User: The target is an S24 family peptidase from Snodgrassella.

Target sequence: MVEISEEWVRKNIGNDYKNTFIITATDDSMYPTFSNGDLLFVNVAIKCHRGDGVYLIATPKSLLVKRIQATICGDLKIISDNKNYAQETISPAKLKSIHIYGKIEAAFAFKTM

Starting antibody Fv, each chain numbered sequentially: VH: QVQLVQSGAEVKKPGASVKLSCKASGYDFDRYYLHWVRQAPGQSLEWLGWIIPGFGIAQYSQKFQDRVTITRDTSARTSYMELSSLRSGDTAVYFCARSLIFLGTYAFKYWGKGTLVTVSS VL: DIQMTQSPDSLAVSLGERATINCKSSQSLLNSGGKTLFLAWYQQKPGQPPKVLIYWTSTRASGVPDRFSASGSGTDFTLTISSLQAADVAVYYCHQSFGGQNTFGQGTKVEIK

Backbone model:
Amino acid sequence: MVEISEEWVRKNIGNDYKNTFIITATDDSMYPTFSNGDLLFVNVAIKCHRGDGVYLIATPKSLLVKRIQATICGDLKIISDNKNYAQETISPAKLKSIHIYGKIEAAFAFKTM
Amino acid sequence: QVQLVQSGAEVKKPGASVKLSCKASGYDFDRYYLHWVRQAPGQSLEWLGWIIPGFGIAQYSQKFQDRVTITRDTSARTSYMELSSLRSGDTAVYFCARSLIFLGTYAFKYWGKGTLVTVSS
Amino acid sequence: DIQMTQSPDSLAVSLGERATINCKSSQSLLNSGGKTLFLAWYQQKPGQPPKVLIYWTSTRASGVPDRFSASGSGTDFTLTISSLQAADVAVYYCHQSFGGQNTFGQGTKVEIK
């Protein structure tokens, strides 16, 4: 089994390495899309909602990875793909308390055993 | 070479605060989780929190969240940990540690030498 | 808050013999994908910071001798030193990183006897 290295990451990210950060998923709220412990490839050039997708969101005390969908009324749905987690709708006024740090472009599940 | 150089020993009175530093070199400081962990004499390790320096966002141990603040200065490649309202039970060696993989939280591969903080009246 | 309990607290093993250290978590460390990635083992000698031996439950870190091995799943984890050497006299800690919080076991002191 091979330890994941910075060199491996560069080979596997494709065109936009400088804008790609990798974080580790810290819970199962997005299962089955990805699981706690999976590597998440984050495009940090995307700092706002640019269509429906999975985003890295920061609040003052936490870092979250959630699906974001816009509604016709201009609200945003903050969605956990795991049905055992609640979803949340956020009005534009409440949106100022969260920040989008990037969009998740890929997830890699470890198959190391 | 990955190095984490920590600030020198501190002696503090109860009720004071302490701010420790951890200067990183030999890797991309912005892209790796940096953790703070302490160890009281003869005791086990206690995790205080982590920071992702590129984002400037920290997460804290539930036990310490009301008293600990972790920050960084990206231009200085340095993380800081401040612990407030010190008490004698805070006497410990305080370590900074970097994660094993690129931005993972699984294991701490690189450790500073630690900073002894002594809290005494 | 996940508690990690090691057994035994101390262990005396003859040189060349097998040392076995157990670690039990208060909650399962399985993610929704059925993987336990969140368990690591450290060796610490007096006056030194900890040194990682095992991560992802059973993966040996680079430069760690093959006499160190580990296994486990869910709540029960084991570190084994197959042929104890004098250099292995140290305190050993298990560490969980499940769910973004981190806790360590109380430590197991290993001695030659």
């Amino acid at each position: 089994m091979v330890e994941i290295s910075e060199e491996w990451v560069r080979k596997n990210i494709g065109n936009d390495y400088k804008n790609t950060f990798i974080i580790t998923a810290t819970d199962d709220s997005m299962y089955p899309t990805f699981s706690n412990g999976d590597l998440l490839f984050v495009n940090v050039a995307i700092k706002c909602h640019r269509g429906d997708g999975v985003y890295l969101i920061a609040t003052p005390k936490s870092l979250l990875v959630k699906r974001i969908q816009a509604t016709i009324c201009g609200d945003l749905k903050i969605i956990s793909d795991n049905k055992n987690y609640a979803q949340e709708t956020i009005s534009p006024a409440k949106l100022k308390s969260i920040h989008i740090y990037g969009k998740i472009e890929a997830a890699f599940a470890f198959k190391t055993m | 070479q990955v190095q984490l150089v920590q600030s020198g020993a501190e002696v503090k009175k109860p009720g004071a605060s302490v701010k420790l530093s951890c200067k990183a070199s030999g890797y991309d400081f912005d892209r790796y989780y940096l953790h703070w962990v302490r160890q009281a004499p003869g005791q086990s390790l206690e995790w205080l929190g982590w920071i992702i320096p590129g984002f400037g966002i920290a997460q804290y141990s539930q036990k310490f969240q009301d008293r600990v603040t972790i920050t960084r200065d990206t231009s200085a490649r340095t993380s800081y940990m401040e612990l407030s309202s010190l008490r004698s039970g805070d006497t410990a060696v305080y370590f900074c540690a970097r994660s094993l993989i690129f931005l993972g939280t699984y294991a701490f591969k690189y450790w500073g030498k630690g900073t002894l903080v002594t809290v005494s009246s | 808050d996940i508690q990690m309990t090691q057994s035994p607290d101390s262990l005396a093993v003859s040189l060349g013999e097998r040392a076995t250290i157990n670690c039990k978590s208060s909650q399962s460390l399985l993610n929704s994908g059925g993987k336990t990635l969140f368990l690591a083992w450290y060796q610490q000698k007096p006056g030194q910071p900890p040194k990682v031996l095992i991560y992802w439950t059973s993966t040996r870190a680079s430069g760690v001798p093959d006499r160190f091995s580990a296994s486990g799943s869910g709540t029960d984890f084991t570190l084994t030193i197959s042929s104890l050497q004098a250099a292995d006299v140290a305190v050993y800690y298990c560490h969980q990183s499940f769910g973004g919080q981190n806790t360590f076991g109380q430590g197991t002191k290993v001695e030659i006897k």

Expert: All structures and binding outcomes here are computational predictions, not assay results.

User: What happens with VH Leu103→Phe and VL Phe98→Tyr?

Expert: Predicted binding is improved, and this mutant becomes the reference. In CDR-H3, VH Leu103 only grazes target Thr24, whereas Phe nestles against target Ile4, Ile22, Leu39 and Phe110 and hydrogen-bonds to Thr24 through its backbone. VL Tyr98 sits more firmly against target Asn36. Covering hydrophobic surface plausibly helps, though the mutations' contributions cannot be separated.

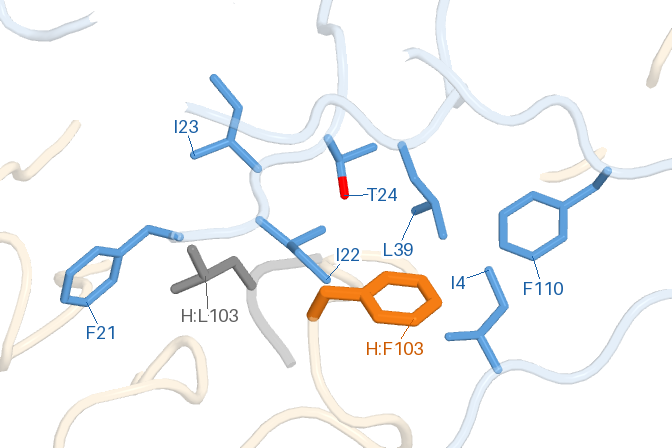
VH Leu103→Phe beside target Ile4, Ile22, Leu39 and Phe110, with the old side chain gray, the new one orange and target residues blue. Each close-up shows one of several predicted models, with close polar atoms joined by dashes; the text counts only contacts that most of the models share.

User: What about VH Arg31→Trp, VH Tyr32→Trp and VL Gly99→Tyr?

Expert: Predicted binding is greatly reduced. In the reference, VH Arg31 and Tyr32 of CDR-H1 hydrogen-bond to target Tyr17, Thr20 and Glu6, while VL Gly99 skims target Thr26 and Asn36. The mutant has no reliable placement, so crowding by the larger rings is only a guess.

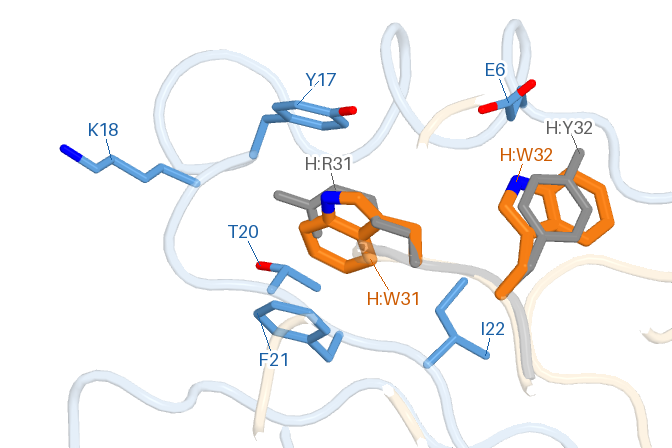
VH Arg31→Trp and Tyr32→Trp, overlaid on the reference pose near target Glu6, Tyr17 and Thr20.

User: And VH Gln59→Ile with VL Phe38→Thr?

Expert: This pair reduces predicted binding. VH Ile59 finds target Ser62, but VL Thr38 in CDR-L1 hardly reaches target Asn36, where Phe covers both Asn36 and Gly37. That exposed loop may need a broad ring against it.

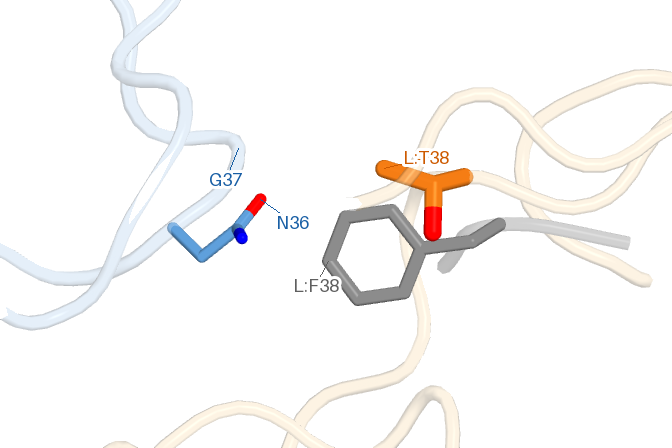
VL Phe38→Thr beside target Asn36 and Gly37.

User: How do VH Asp28→Gly, Tyr33→His and Tyr106→Arg fare?

Expert: Predicted binding is sharply reduced, and the pose shifts. VH Gly28 removes a like charge near target Glu6. However, VH His33 loses Tyr's hydrogen bond to the target Thr24 backbone and most of its contact with Ile23. VH Arg106 bonds to target Thr24 and Ala25 but abandons Gly37 and Phe110. The new polar contacts apparently cannot replace the tyrosines' packing.

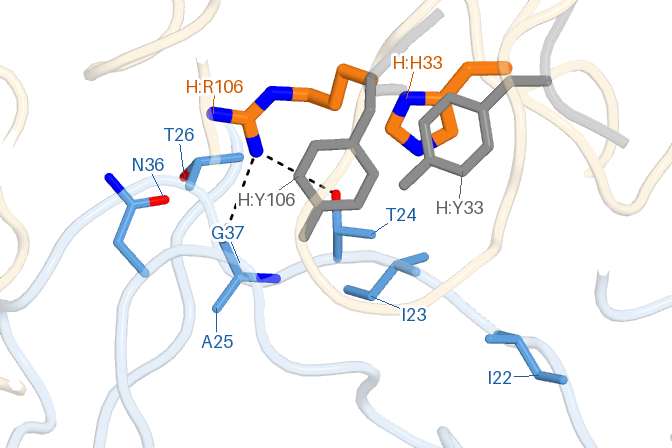
VH Tyr106→Arg and Tyr33→His around target Ile23, Thr24, Ala25 and Gly37.

User: What do VH Phe102→Ser, VH Phe103→Leu and VL Leu37→Gln do?

Expert: They reduce predicted binding. VH Ser102 keeps target Ile22 but loses Glu6 and Val9, and VH Leu103 gives up target Ile4, Leu39 and Phe110. VL Gln37 gains packing and a hydrogen bond at target Phe110, which seems too little to offset the smaller CDR-H3 side chains.

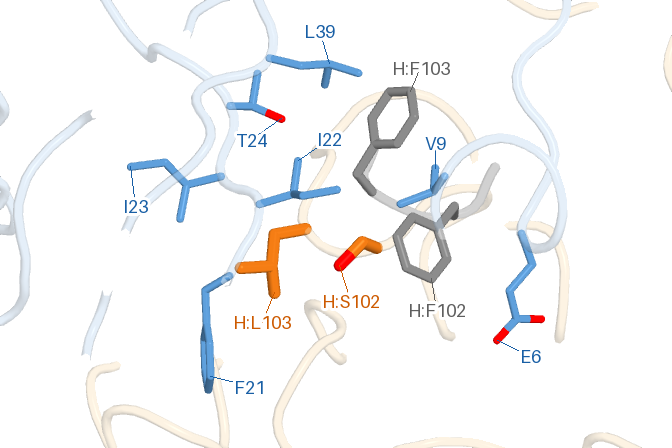
VH Phe103→Leu and Phe102→Ser near target Glu6, Val9, Ile22 and Leu39.

User: What about VH Ile101→Gly, VL Thr36→Ser and VL Asn102→Leu?

Expert: Predicted binding is improved, making this the new reference. None of the new residues touches the target steadily, and of the old ones only VH Ile101 brushes target Phe110. Nearby, VH Phe102 gains target Ile4 and the VH Gly104 backbone bonds to target Thr24, while some other contacts lapse. Glycine may let CDR-H3 settle differently, but the contacts do not clearly explain the gain.

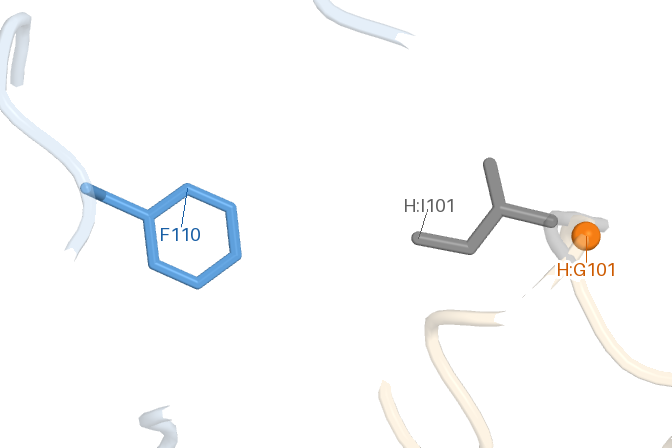
VH Ile101→Gly near target Phe110.

User: And VH Gly54→Val with VH Ala58→Arg?

Expert: Here predicted binding is reduced. In CDR-H2, VH Val54 presses on target Phe21, which Gly only skims, but VH Ile52 loses that same ring. VH Arg58, like Ala, scarcely meets target Leu63. Valine may merely displace an existing contact or strain the turn.

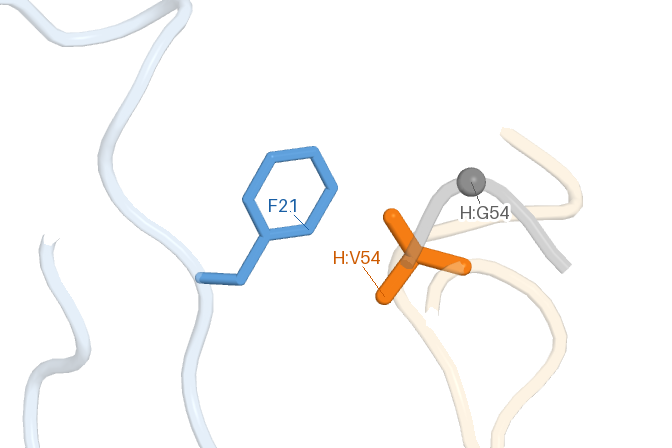
VH Gly54→Val beside target Phe21.

User: What comes of VH Arg31→Asn, VH Tyr33→Asp and VL Tyr55→Pro?

Expert: Predicted binding is severely reduced, with no dependable model of the complex. The mutations remove the side chains that meet target Tyr17 and Thr20, Ile23 and Thr24, and Met1, respectively. Shorter replacements may not reach, and proline could distort the VL framework.

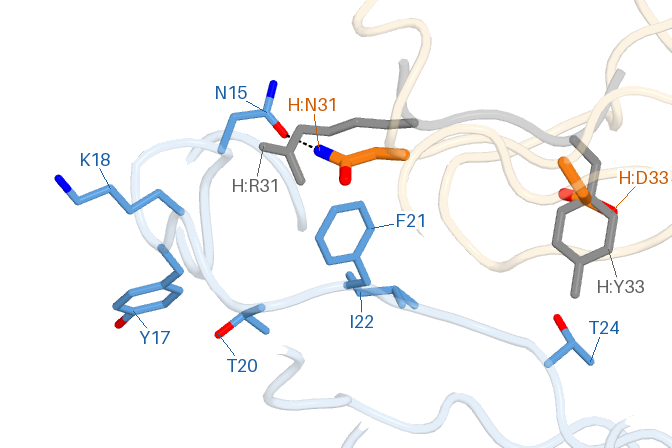
VH Arg31→Asn and Tyr33→Asp, with target Tyr17, Thr20 and Thr24.

User: How about VL Ser32→Tyr and VL Tyr98→His?

Expert: Predicted binding is essentially unchanged, so the reference stays. VL Tyr32 still rests on target Asp28 and Tyr31, trading Ser's side-chain hydrogen bond to Asp28 for one to Asn84. VL His98 hydrogen-bonds to target Asn36 instead of lying against it. These look like even exchanges on a polar surface.

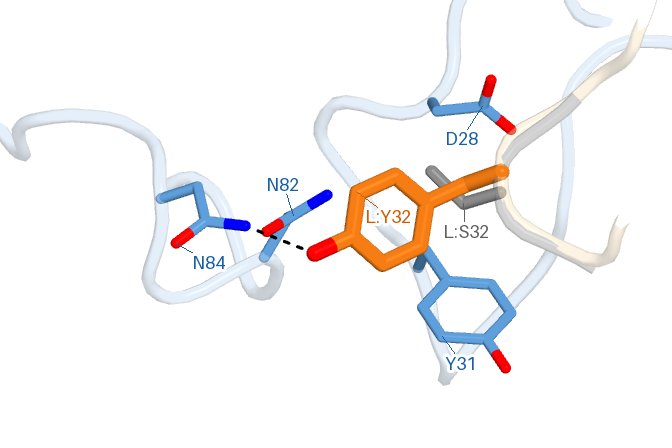
VL Ser32→Tyr among target Asp28, Tyr31 and Asn84.

User: What happens with VH Phe102→Val, VL Leu37→Ile and VL Phe38→Leu?

Expert: The result is greatly reduced predicted binding. VH Val102 meets target Glu6 and Val9 but loses Ile4 and Ile22, and neighboring VH Phe103 slips off target Phe110. VL Ile37 adds target Gly37, and VL Leu38 keeps Phe's partners. Hydrophobicity alone may not substitute for the rings' breadth.

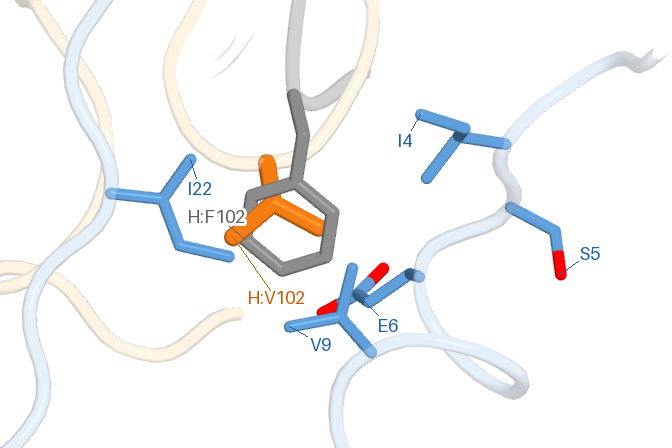
VH Phe102→Val near target Ile4, Glu6, Val9 and Ile22.

User: And VH Tyr33→Asp with VL Tyr55→Val?

Expert: Predicted binding is heavily reduced, and no convincing pose emerges. Both original rings are gone, VH Tyr33 from target Ile23 and Thr24, and VL Tyr55 from target Met1. A charge beside nonpolar Ile23 could be costly, though either mutation might be responsible.

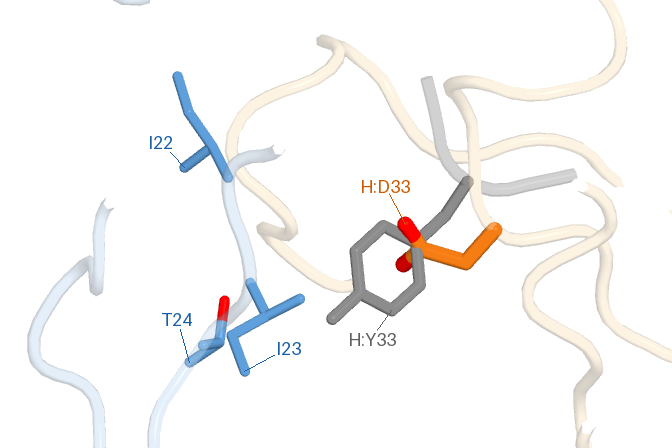
VH Tyr33→Asp, with target Ile22, Ile23 and Thr24.

User: What about VL Leu37→Tyr and VL Tyr55→His?

Expert: These leave predicted binding about the same. VL Tyr37 keeps Leu's contact with target Phe110 and adds Thr112, while VL His55 lets go of target Met1. The Met1 contact thus appears dispensable, which points tentatively to VH Tyr33→Asp in the previous mutant.

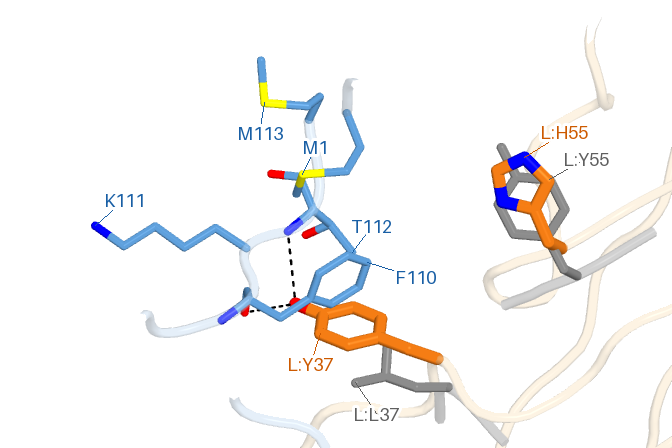
VL Leu37→Tyr and Tyr55→His near target Met1, Phe110 and Thr112.

User: How do VH Phe103→Tyr and VL Ser32→Asn compare?

Expert: Predicted binding is effectively unchanged. VH Tyr103 retains target Ile4 and Leu39, loses Phe110, and gains Glu3 and a hydrogen bond to the Val2 backbone. VL Asn32 loses Ser's side-chain bond to target Asp28 but keeps the backbone one. Either aromatic ring seems to suit VH position 103.

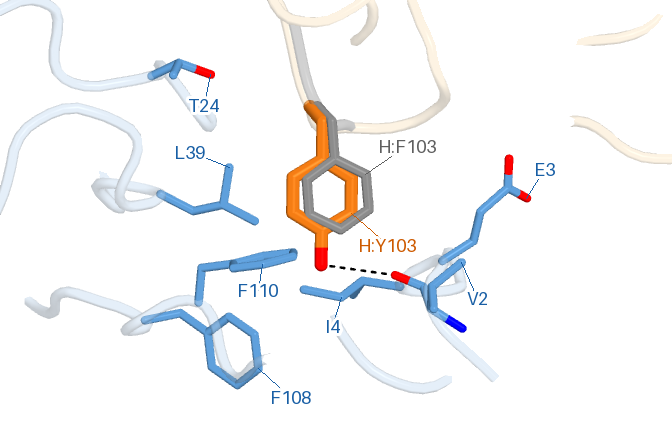
VH Phe103→Tyr among target Val2, Ile4, Leu39 and Phe110.

User: What do VH Arg31→Tyr, VH Phe55→Tyr and VL Tyr98→Gln give?

Expert: Predicted binding is strongly reduced, and the mutant cannot be placed with confidence. In the reference, VH Phe55 lies among target Phe21, Ile23, Val42, Val44, Leu56 and Tyr101, a largely nonpolar pocket where a hydroxyl might be unwelcome. Losing VH Arg31's hydrogen bonds, or VL Tyr98's contact with target Asn36, could also matter.

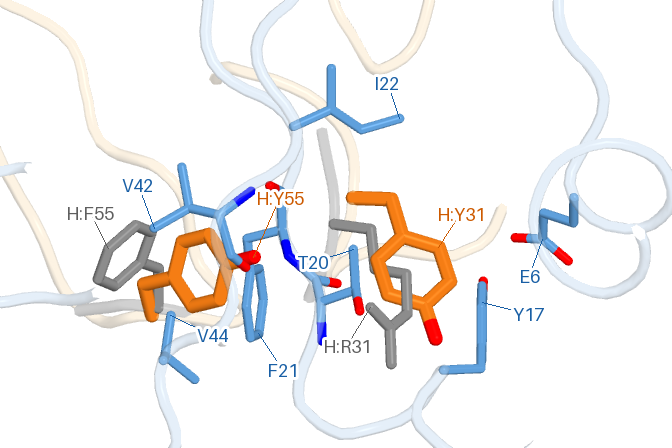
VH Phe55→Tyr and Arg31→Tyr, overlaid on the reference pose near target Tyr17, Phe21, Val42 and Val44.

User: And VH Arg31→Lys with VH Phe102→Tyr?

Expert: Predicted binding holds roughly level. VH Lys31 preserves Arg's hydrogen bonds to the target Tyr17 and Thr20 backbones. VH Tyr102 keeps target Glu6 and Ile22, exchanging Ile4 for Val9 and Ile13. Retaining a long, positively charged donor and an aromatic ring probably preserves the fit.

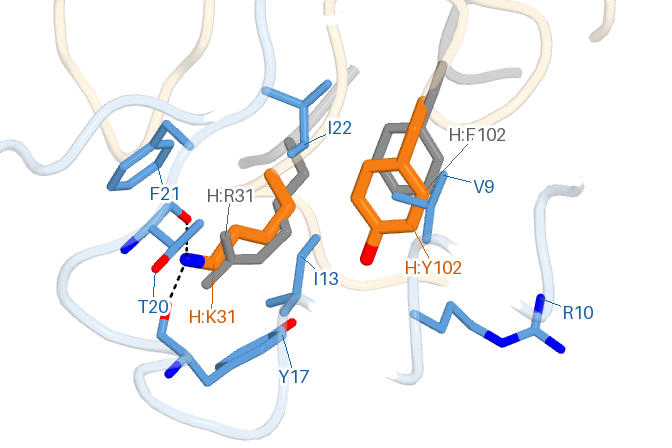
VH Phe102→Tyr and Arg31→Lys near target Val9, Ile13, Tyr17 and Ile22.

User: Which design is best overall?

Expert: It is the reference carrying VH Ile101→Gly and Leu103→Phe with VL Thr36→Ser, Phe98→Tyr and Asn102→Leu. Its predicted binding is greatly improved over the start, and its interface is confidently modelled.

Final sequence: VH: QVQLVQSGAEVKKPGASVKLSCKASGYDFDRYYLHWVRQAPGQSLEWLGWIIPGFGIAQYSQKFQDRVTITRDTSARTSYMELSSLRSGDTAVYFCARSLGFFGTYAFKYWGKGTLVTVSS VL: DIQMTQSPDSLAVSLGERATINCKSSQSLLNSGGKSLFLAWYQQKPGQPPKVLIYWTSTRASGVPDRFSASGSGTDFTLTISSLQAADVAVYYCHQSYGGQLTFGQGTKVEIK

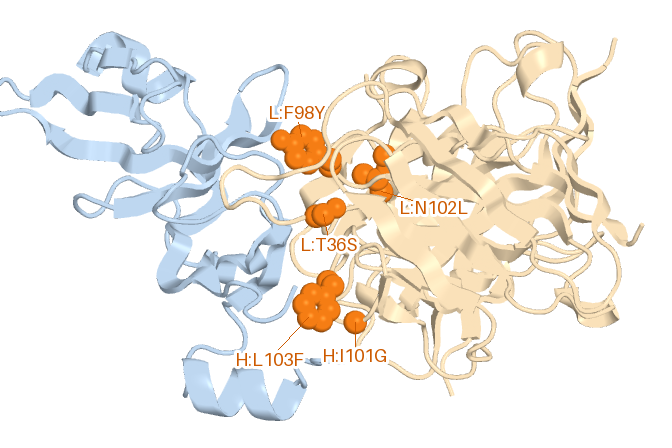
The final complex, with the target pale blue, the binder pale orange and side chains that differ from the start as orange spheres.

User: What does this target want from a binder?

Expert: The predictions favor aromatic rings on its hydrophobic patches: Phe or Tyr at VH 102 and 103 around target Ile4, Ile22 and Leu39, and Phe at VH 55 in the pocket by target Phe21. They also favor VH Tyr33 at target Ile23 and Thr24, VH Tyr106 and VL Phe38 over target Gly37, and Arg or Lys at VH 31 to reach backbone carbonyls. VH Gly101, VL Ser36 and VL Leu102 help as a set, perhaps indirectly, while VL 32, 37 and 98 accept some variety.

The predictions disfavor shrinking the central rings, putting charge in place of VH Tyr33 or Tyr106, and enlarging VH Gly54 or VL Gly99. Since every mutant combines mutations, each single-position preference remains an inference.